The starting design is a 116-residue nanobody (VHH) that sits against a patch of helices and loops on a putative isochorismatase from Corynebacterium, using all three CDRs and part of its framework. Every structure and outcome here is a computed prediction, and none has been measured in an experiment.

Target: MEPITEDQLRGCVAETMKMEPAEIEVSEELYDQGMNSLQLVTVLTWLQEKGYDVSFADLAEDTRLTAWIELLDI

Starting design: QVQLVESGGGLVQPGGRLRLSCAASGFTSAIDVIQWYRQSPGTERELVAAIILRTDRGDYGDSVKGRFTISRDNAKTTVYLEMNSLKPEDTATYYCSAHAGSRLYWGRGTQVTVSS

Here is the predicted structure of the unmutated complex.
């Protein structure tokens, strides 16, 4: 399986939150940028479908894209 | 054995109410989130409500916000979806789903039909 890229993750988050990718502040928590639990579940489900072994708690602990990039090792 | 069992579906008139239940059993990992999806034939599955079990916080999709409430019982083994002001557009199979650890689990679904 090819790993996802940072651009693919940013694109998934942007689409889920109905934002342009450039509008996302990567070093601020997505919860502070308007993400709700349904949107987090949507992104989590997408990651699990791509084969990533991550939990809701892993993502919810720190919702910065920079934190997720490090967690996912991408 | 892990199970999610939905109940409470049925036929109801527009403007009516139903309460769906999702009973969770057999989980060895803590359940982080329980959510409700719905699907009509020929459409994609829609995520309508989710509850974070650690905080009891519920969130809702735009199509049901203000009409549906997600909650759980005192024993914390059953999650409910209270559906008020039901519309024909709410007709669907409703599925309970849970994130526990790194796994996503699904129930078999319960039918809700809103019709005159």
């Amino acid at each position: 399986m090819e790993p996802i890229t940072e651009d693919q993750l940013r694109g998934c988050v942007a689409e889920t939150m109905k934002m342009e990718p450039a509008e996302i502040e990567v070093s601020e928590e997505l919860y502070d940028q308007g993400m709700n639990s349904l949107q987090l579940v949507t992104v989590l489900t997408w990651l699990q479908e791509k084969g990533y072994d991550v939990s809701f708690a892993d993502l919810a602990e720190d919702t910065r894209l920079t934190a997720w990039i490090e967690l996912l090792d991408i | 054995q892990v199970q999610l069992v939905e109940s409470g579906g049925g036929l109801v008139q527009p403007g009516g109410r139903l309460r769906l239940s999702c009973a969770a059993s057999g989980f060895t990992s803590a359940i982080d989130v329980i959510q409700w999806y719905r699907q009509s034939p020929g459409t994609e599955r829609e995520l309508v409500a989710a509850i974070i079990l650690r905080t009891d916080r519920g969130d809702y999709g735009d199509s049901v916000k203000g009409r549906f409430t997600i909650s759980r019982d005192n024993a914390k083994t059953t999650v409910y979806l209270e559906m008020n002001s039901l519309k024909p557009e709410d007709t669907a199979t409703y599925y309970c789903s849970a994130h526990a650890g790194s796994r996503l689990y699904w129930g078999r679904g319960t039918q809700v039909t809103v019709s005159s």

Numbering is sequential along each chain, not by an antibody scheme, and residues are the nanobody's unless marked as the target's. In CDR1, Asp32 and Val33 lie against target Phe56, while framework Leu47 covers target Leu38 and Val41. In CDR2, Ile52 spans target Ser37 and Phe56, and Asp59 hydrogen-bonds to that serine's side chain and backbone. In CDR3, His99 rests on target Leu44, and Ser102 reaches target Gln48 and Asp53. Each variant is built from and compared with the baseline, the best design up to that point.

The first variant combines A30P and S102T. Ala30 in CDR1 has no lasting contact with the target; Ser102 hydrogen-bonds to target Asp53 and, through its backbone, to target Gln48. The modelled interface improves, and both swaps enter the baseline. Thr102 keeps the backbone bond, gives up the other, and lies along target Asp53, Val54 and Ser55. Its extra methyl may fit this loop better, or Pro30, still off the interface, may stiffen CDR1.

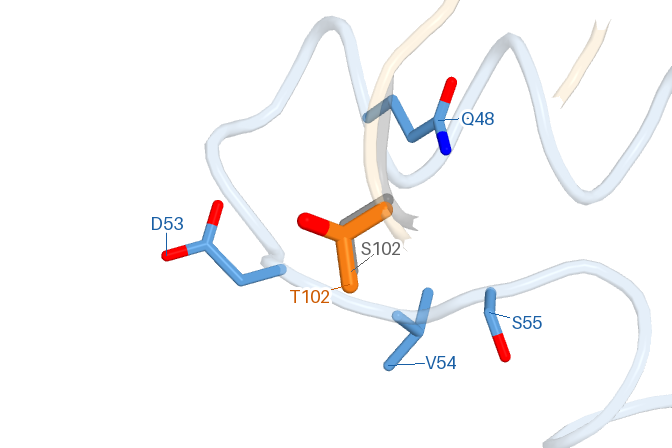
S102T beside target Gln48, Asp53, Val54 and Ser55, with the old side chain gray, the new one orange and the target's residues blue. Throughout, dashed lines are the polar contacts of just the one model drawn; the text follows the consensus of the predictions, so the two can differ.

V33L, D59P and T102R change the residues that meet target Phe56, Ser37 and the Asp53 loop, respectively. This variant comes out far behind in the prediction. It finds no reliable placement, so its contacts cannot be read. Proline cannot reproduce the side-chain hydrogen bonds of Asp59, a plausible cause, though the larger leucine and arginine may contribute.

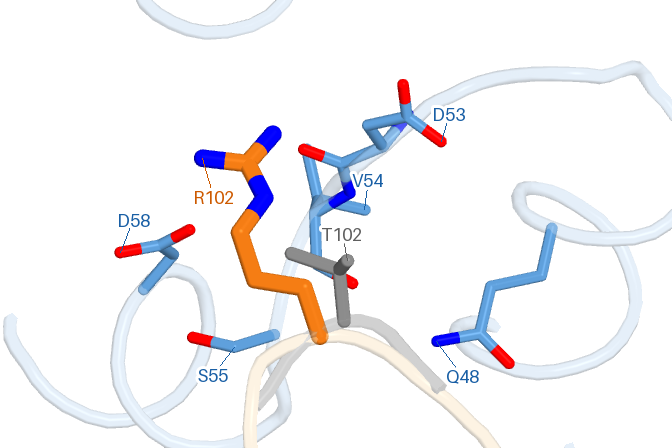
T102R near target Gln48, Asp53, Ser55 and Asp58, with the variant laid onto the baseline's pose.

A50N, I52H and D59T all fall in CDR2, where Ala50 grazes target Leu38, Ile52 touches target Ser37 and Phe56, and Asp59 bonds to the same serine. The combination is predicted to be strongly deleterious, and its position on the target is uncertain. Polar groups beside hydrophobic target residues could be responsible, as could the lost carboxylate.

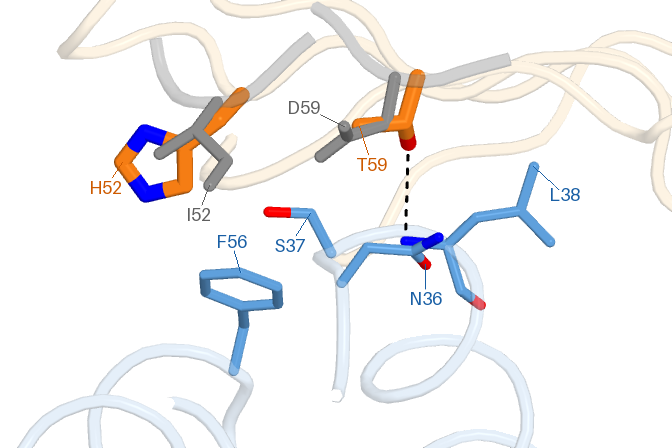
D59T and I52H with target Asn36, Ser37, Leu38 and Phe56.

D32Y replaces the CDR1 aspartate lying against target Phe56, and R103K a CDR3 arginine that brushes target Gln48. The modelled interface deteriorates. Tyr32 spreads over target Ser55, Phe56 and Ala57, while Lys103 stays peripheral. The broader contact does not explain the setback.

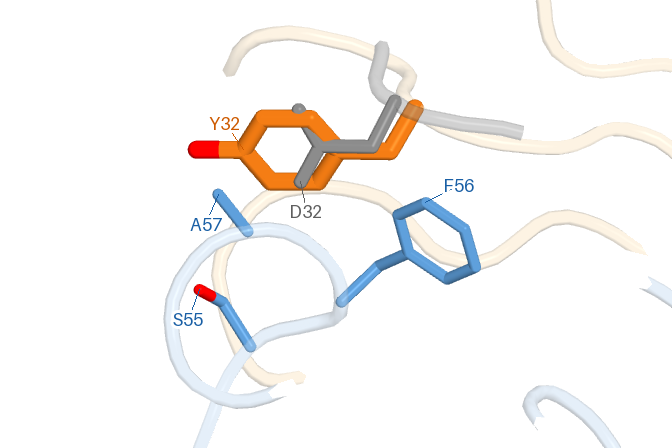
D32Y beside target Ser55, Phe56 and Ala57.

H99F and T102F put phenyl rings into CDR3, where His99 touches target Leu44 and Thr102 follows the target's Asp53 loop. The pair is predicted to be neutral and is not kept. Phe99 extends to target Thr45 and Gln48, and Gln35 meets target Val41. Phe102 stays on the loop but loses the backbone bond to target Gln48, so gains and losses may cancel, or all be small.

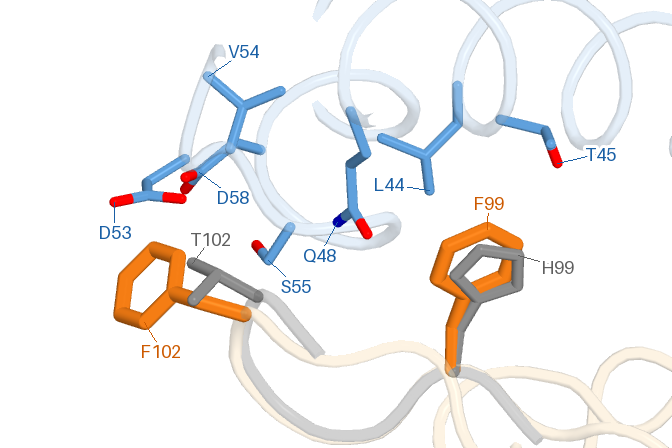
T102F and H99F with target Leu44, Thr45, Gln48 and Asp53 through Ser55.

H99F alone changes just the ring on target Leu44. It comes out about level with the baseline, which keeps His99. Phe99 touches target Leu44 and Gln48, and Gln35 again meets target Val41. Either ring apparently serves on this helix, which also suggests that T102F costs little.

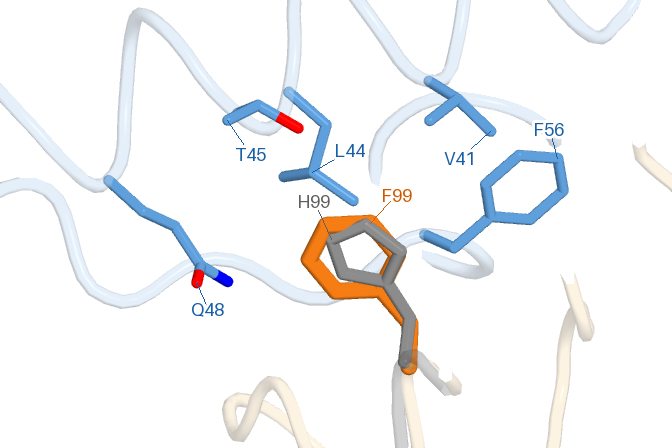
H99F among target Val41, Leu44, Thr45, Gln48 and Phe56.

V33S, G101S and L104M alter the valine against target Phe56 and two marginal CDR3 contacts: Gly101 near target Ser55 and Phe56, and Leu104 near target Thr45 and Gln48. The set is expected neither to help nor to hurt, and the baseline stands. Ser33 only grazes target Val41, and Ser101 remains marginal. However, Met104, Gln35 and Ala50 settle against target Thr45, Val41 and Leu38, respectively, and His99 bonds to target Gln48, perhaps offsetting the lost valine contact.

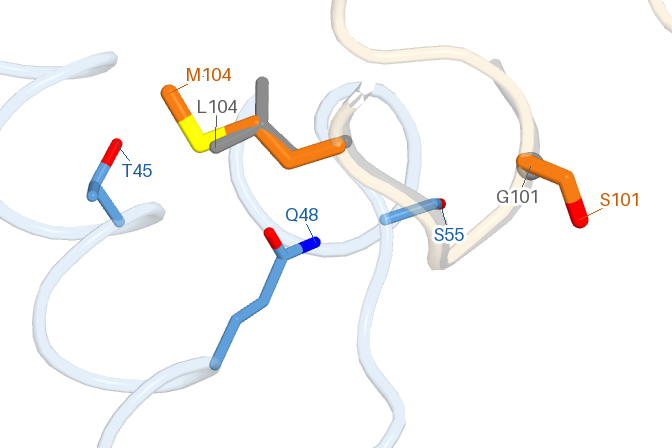
G101S and L104M beside target Thr45, Gln48 and Ser55.

H99W enlarges the ring on target Leu44, while R103K changes the arginine skimming target Gln48. The modelled interface holds steady, and neither swap is retained. Trp99 covers target Leu44, Thr45 and Gln48, Lys103 makes no persistent contact, and Thr102 gains a hydrogen bond to target Asp53. Position 99 seems to have room for bulk without rewarding it.

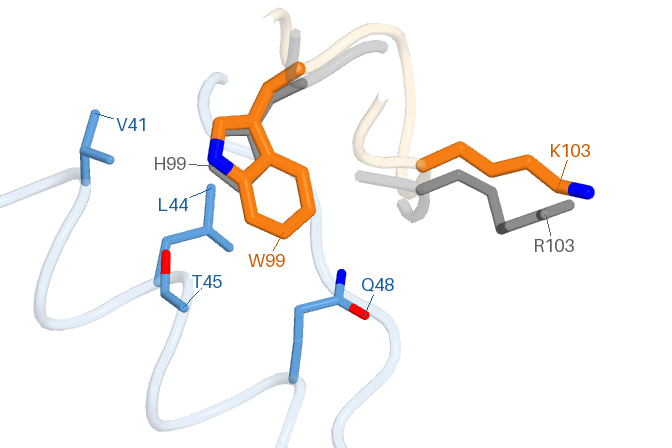
H99W and R103K with target Val41, Leu44, Thr45 and Gln48.

D59G removes the side chain that touches target Asn36 and hydrogen-bonds to target Ser37. This single swap is expected to hurt badly. Gly59 merely brushes target Leu38, and Leu47 leaves target Val41. A new salt bridge from Arg45 to target Glu49 and added His99 contacts do not compensate. Target Ser37 begins a helix, where exposed backbone NH groups suit a carboxylate, so Asp59 probably anchors the pose by capping it.

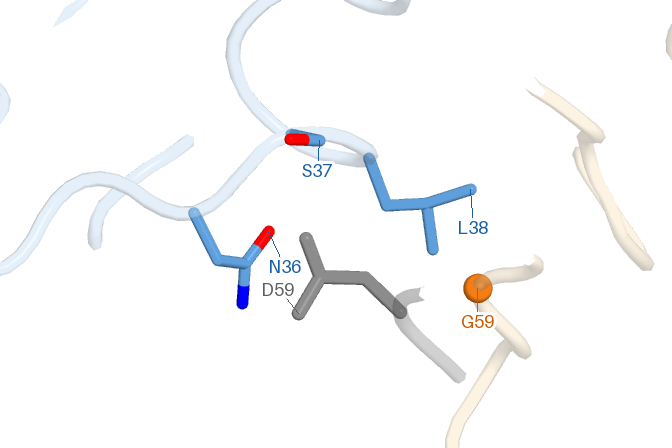
D59G beside target Asn36, Ser37 and Leu38.

V33A, I52L and T102A replace three beta-branched residues: Val33 and Ile52, which share target Phe56, and Thr102 on the target's Asp53 loop. The modelled interface deteriorates sharply. Ala33 loses target Phe56 and Ala102 loses target Ser55, while Leu52 keeps the isoleucine's partners. The salt bridge from Arg45 to target Glu49 reappears, perhaps signalling a shifted pose. Since V33S is tolerated in other company, the cause may be leucine's shape or the combined loss of packing.

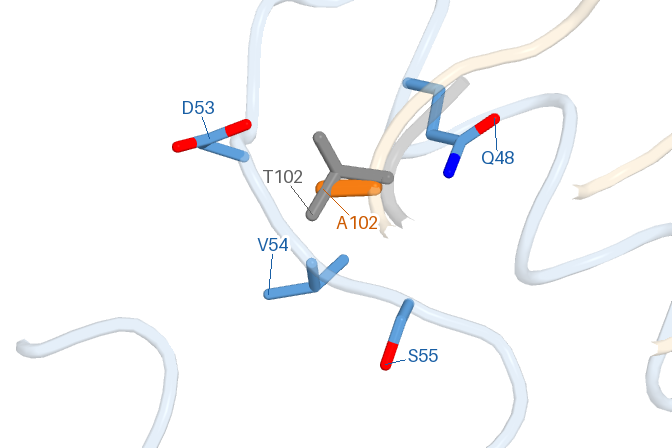
T102A with target Gln48, Asp53, Val54 and Ser55.

D32N and R57I remove the charges of Asp32, on target Phe56, and Arg57, a CDR2 residue lightly touching target Asn36 and Ser37. The variant comes out behind in the prediction. Asn32 keeps its partner, Ile57 still grazes the serine, and His99 gains contacts with target Thr45 and Gln48. These contacts offer no clear explanation, though either charge might matter.

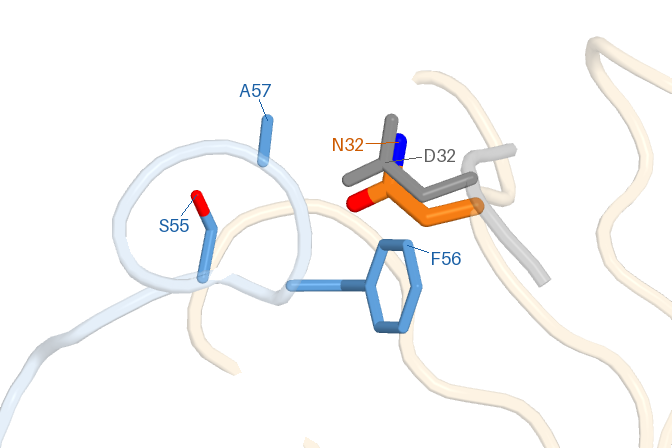
D32N next to target Ser55, Phe56 and Ala57.

L104Q puts a polar side chain where leucine skims target Thr45 and Gln48. The swap is predicted to be neutral and is left out. Gln104 is just as peripheral, Gln35 picks up target Val41, and Thr102 slips off target Ser55. This edge position does not appear to need a hydrophobic residue.

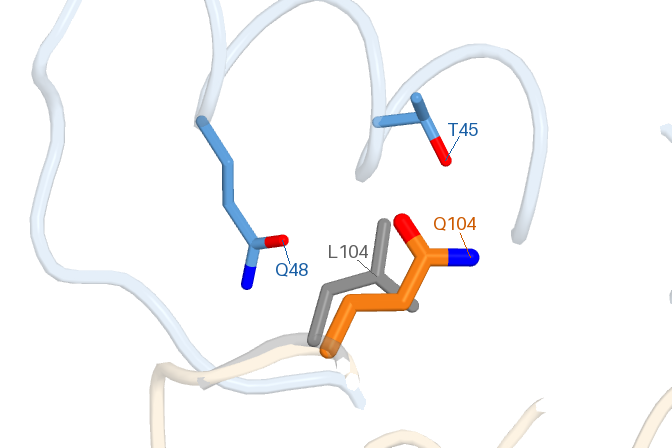
L104Q beside target Thr45 and Gln48.

A50S, R57P and T102D alter the light contacts of Ala50 with target Leu38 and Arg57 with target Asn36 and Ser37, along with the threonine on the target's Asp53 loop. Together they are expected to hurt greatly. Ser50 hydrogen-bonds to target Ser37 and the backbone of target Leu38, but Asp59 sits less snugly on that serine. Asp102 brings a negative charge close to target Asp53. Repulsion is a likely contributor, although Ser50 or Pro57 could also disturb CDR2.

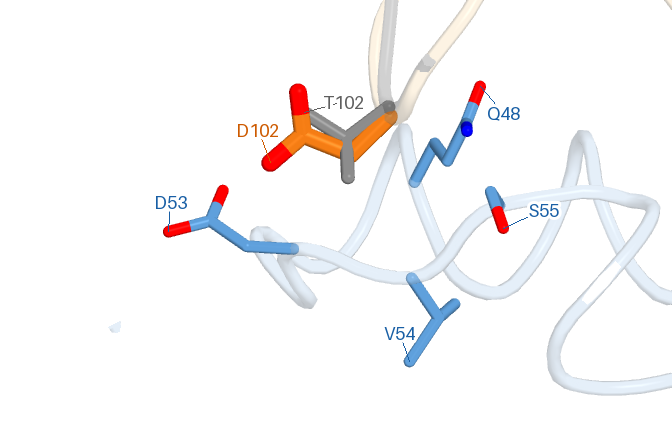
T102D with target Gln48, Asp53, Val54 and Ser55.

A50M, G101P and L104M each replace a residue in glancing contact, near target Leu38, Phe56 and Thr45, respectively. The prediction puts this variant far behind. Met50 presses on target Ser37 and Leu38, Met104 meets target Thr45, and Pro101 stays marginal. Meanwhile Ile52 loses target Ser37, and Asp59 loses its packing there and its bond to the serine side chain. The long Met50 probably crowds the anchor, though an effect of proline on CDR3 cannot be excluded.

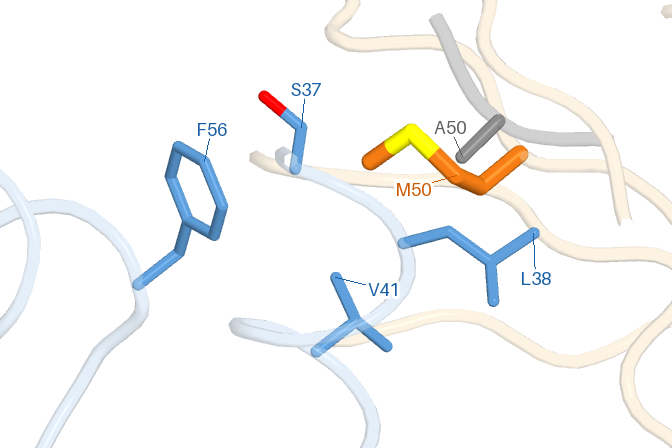
A50M among target Ser37, Leu38, Val41 and Phe56.

I52N, H99R and L104N bring more polar side chains to where Ile52 meets target Ser37 and Phe56, His99 meets target Leu44, and Leu104 skims target Thr45 and Gln48. The modelled interface is about as good as before, so the baseline stays. Asn52 holds only target Phe56, and Asn104 has no regular partner. Arg99 keeps target Leu44 and hydrogen-bonds to target Thr45 and Gln48, which may balance any cost of the other swaps.

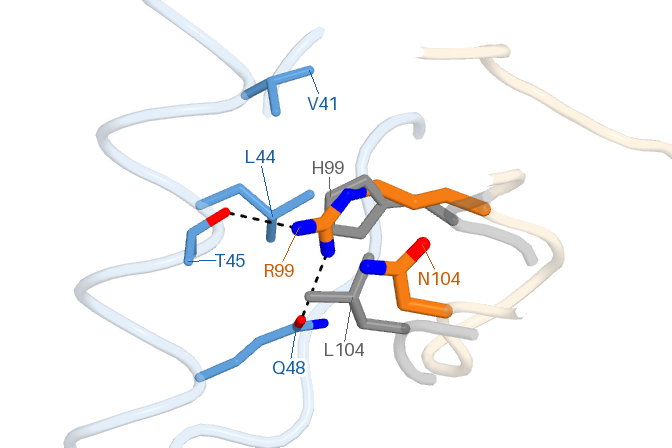
H99R and L104N with target Val41, Leu44, Thr45 and Gln48.

I52V trims one carbon from the side chain between target Ser37 and Phe56. It is predicted to be beneficial and joins the baseline. Val52 keeps the phenylalanine but no longer leans on the serine. The shorter branch may preserve the hydrophobic contact while leaving Asp59 more room.

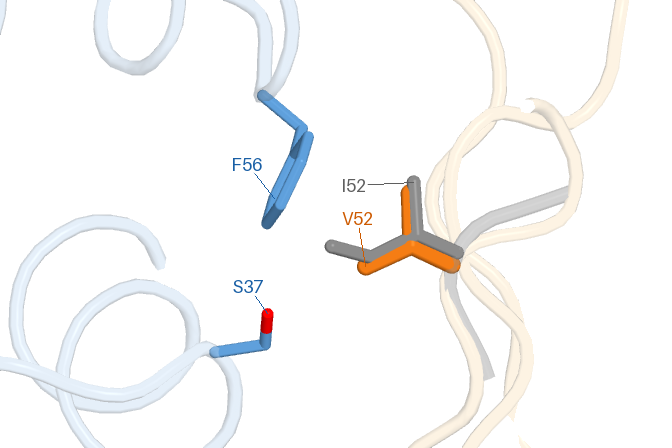
I52V beside target Ser37 and Phe56.

D56A, H99F and L104R come next. Asp56 in CDR2 has no stable target contact, His99 now bonds to target Thr45 as well as touching target Leu44, and Leu104 grazes target Thr45 and Gln48. The variant comes out ahead in the prediction, and all three swaps are carried forward. Phe99 lies on target Leu44 and Gln48, Arg104 hydrogen-bonds to target Thr45, Ala56 stays off the interface, and Thr102 loses target Ser55. Arginine may supply the bond that phenylalanine cannot make. H99F alone is neutral on the earlier baseline, so the gain may come from either other swap or from the combination.

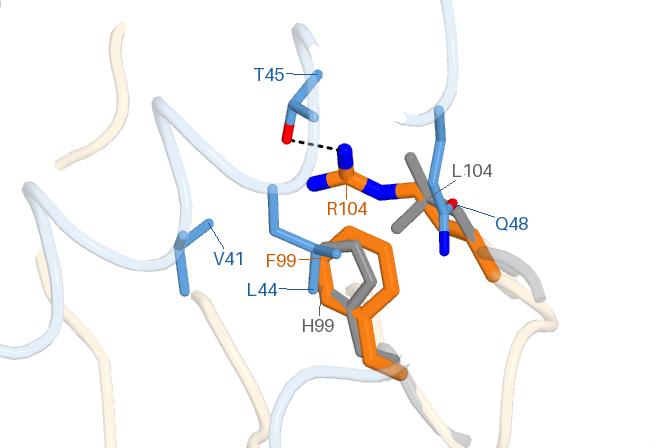
H99F and L104R with target Val41, Leu44, Thr45 and Gln48.

D59W puts a bulky indole in place of the aspartate that touches target Asn36 and bonds to target Ser37. The swap is predicted to be severely deleterious, and no dependable pose emerges. Tryptophan may be too large, but since glycine also fares badly, the missing carboxylate is the simpler explanation.

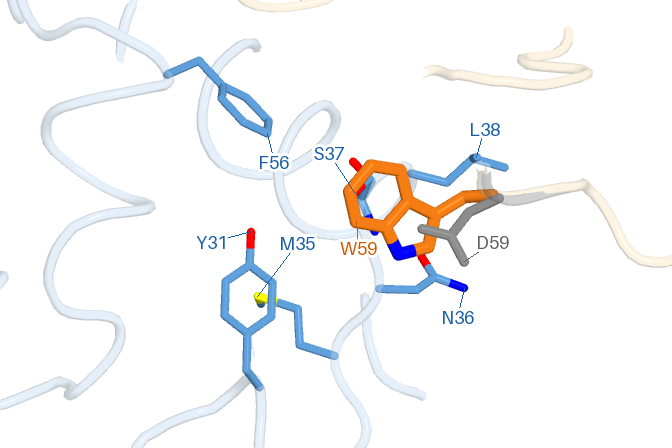
D59W near target Tyr31, Met35, Asn36, Ser37 and Leu38, with the variant laid onto the baseline's pose.

The best design overall carries A30P, I52V, D56A, H99F, S102T and L104R. It comes out far ahead of the start in the prediction, with a confidently modelled interface.

Final design: QVQLVESGGGLVQPGGRLRLSCAASGFTSPIDVIQWYRQSPGTERELVAAIVLRTARGDYGDSVKGRFTISRDNAKTTVYLEMNSLKPEDTATYYCSAFAGTRRYWGRGTQVTVSS

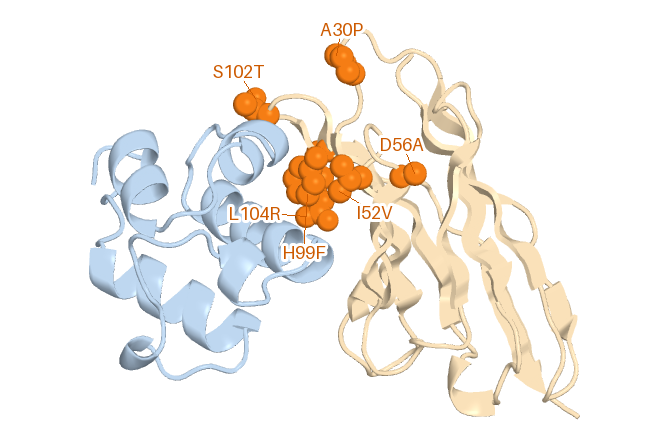
The whole final complex, with the target pale blue, the nanobody pale orange and the side chains that differ from the start as orange spheres.

Against this target, the predictions favor above all an aspartate at 59, hydrogen-bonded to target Ser37 at the start of its helix. Around it they favor compact hydrophobic contacts: a small Ala50 on target Leu38, valines at 33 and 52 on target Phe56, and Leu47 over target Leu38 and Val41, with Gln35 also touching that valine. Asp32 is best left on target Phe56, although its replacements appear only alongside other swaps.

CDR3 is more forgiving. Position 99 accepts a ring or a long arginine on target Leu44, and the favored combination is Phe99, an uncharged Thr102 along target Asp53 and Val54, and Arg104 donating a hydrogen bond to target Thr45. The clearest thing to avoid is replacing Asp59. Variants with several swaps also warn against bulk at 50, a negative charge at 102, and shrinking 33 and 102 while reshaping 52. Extra contacts elsewhere are not predicted to make up for a disturbed anchor at target Ser37.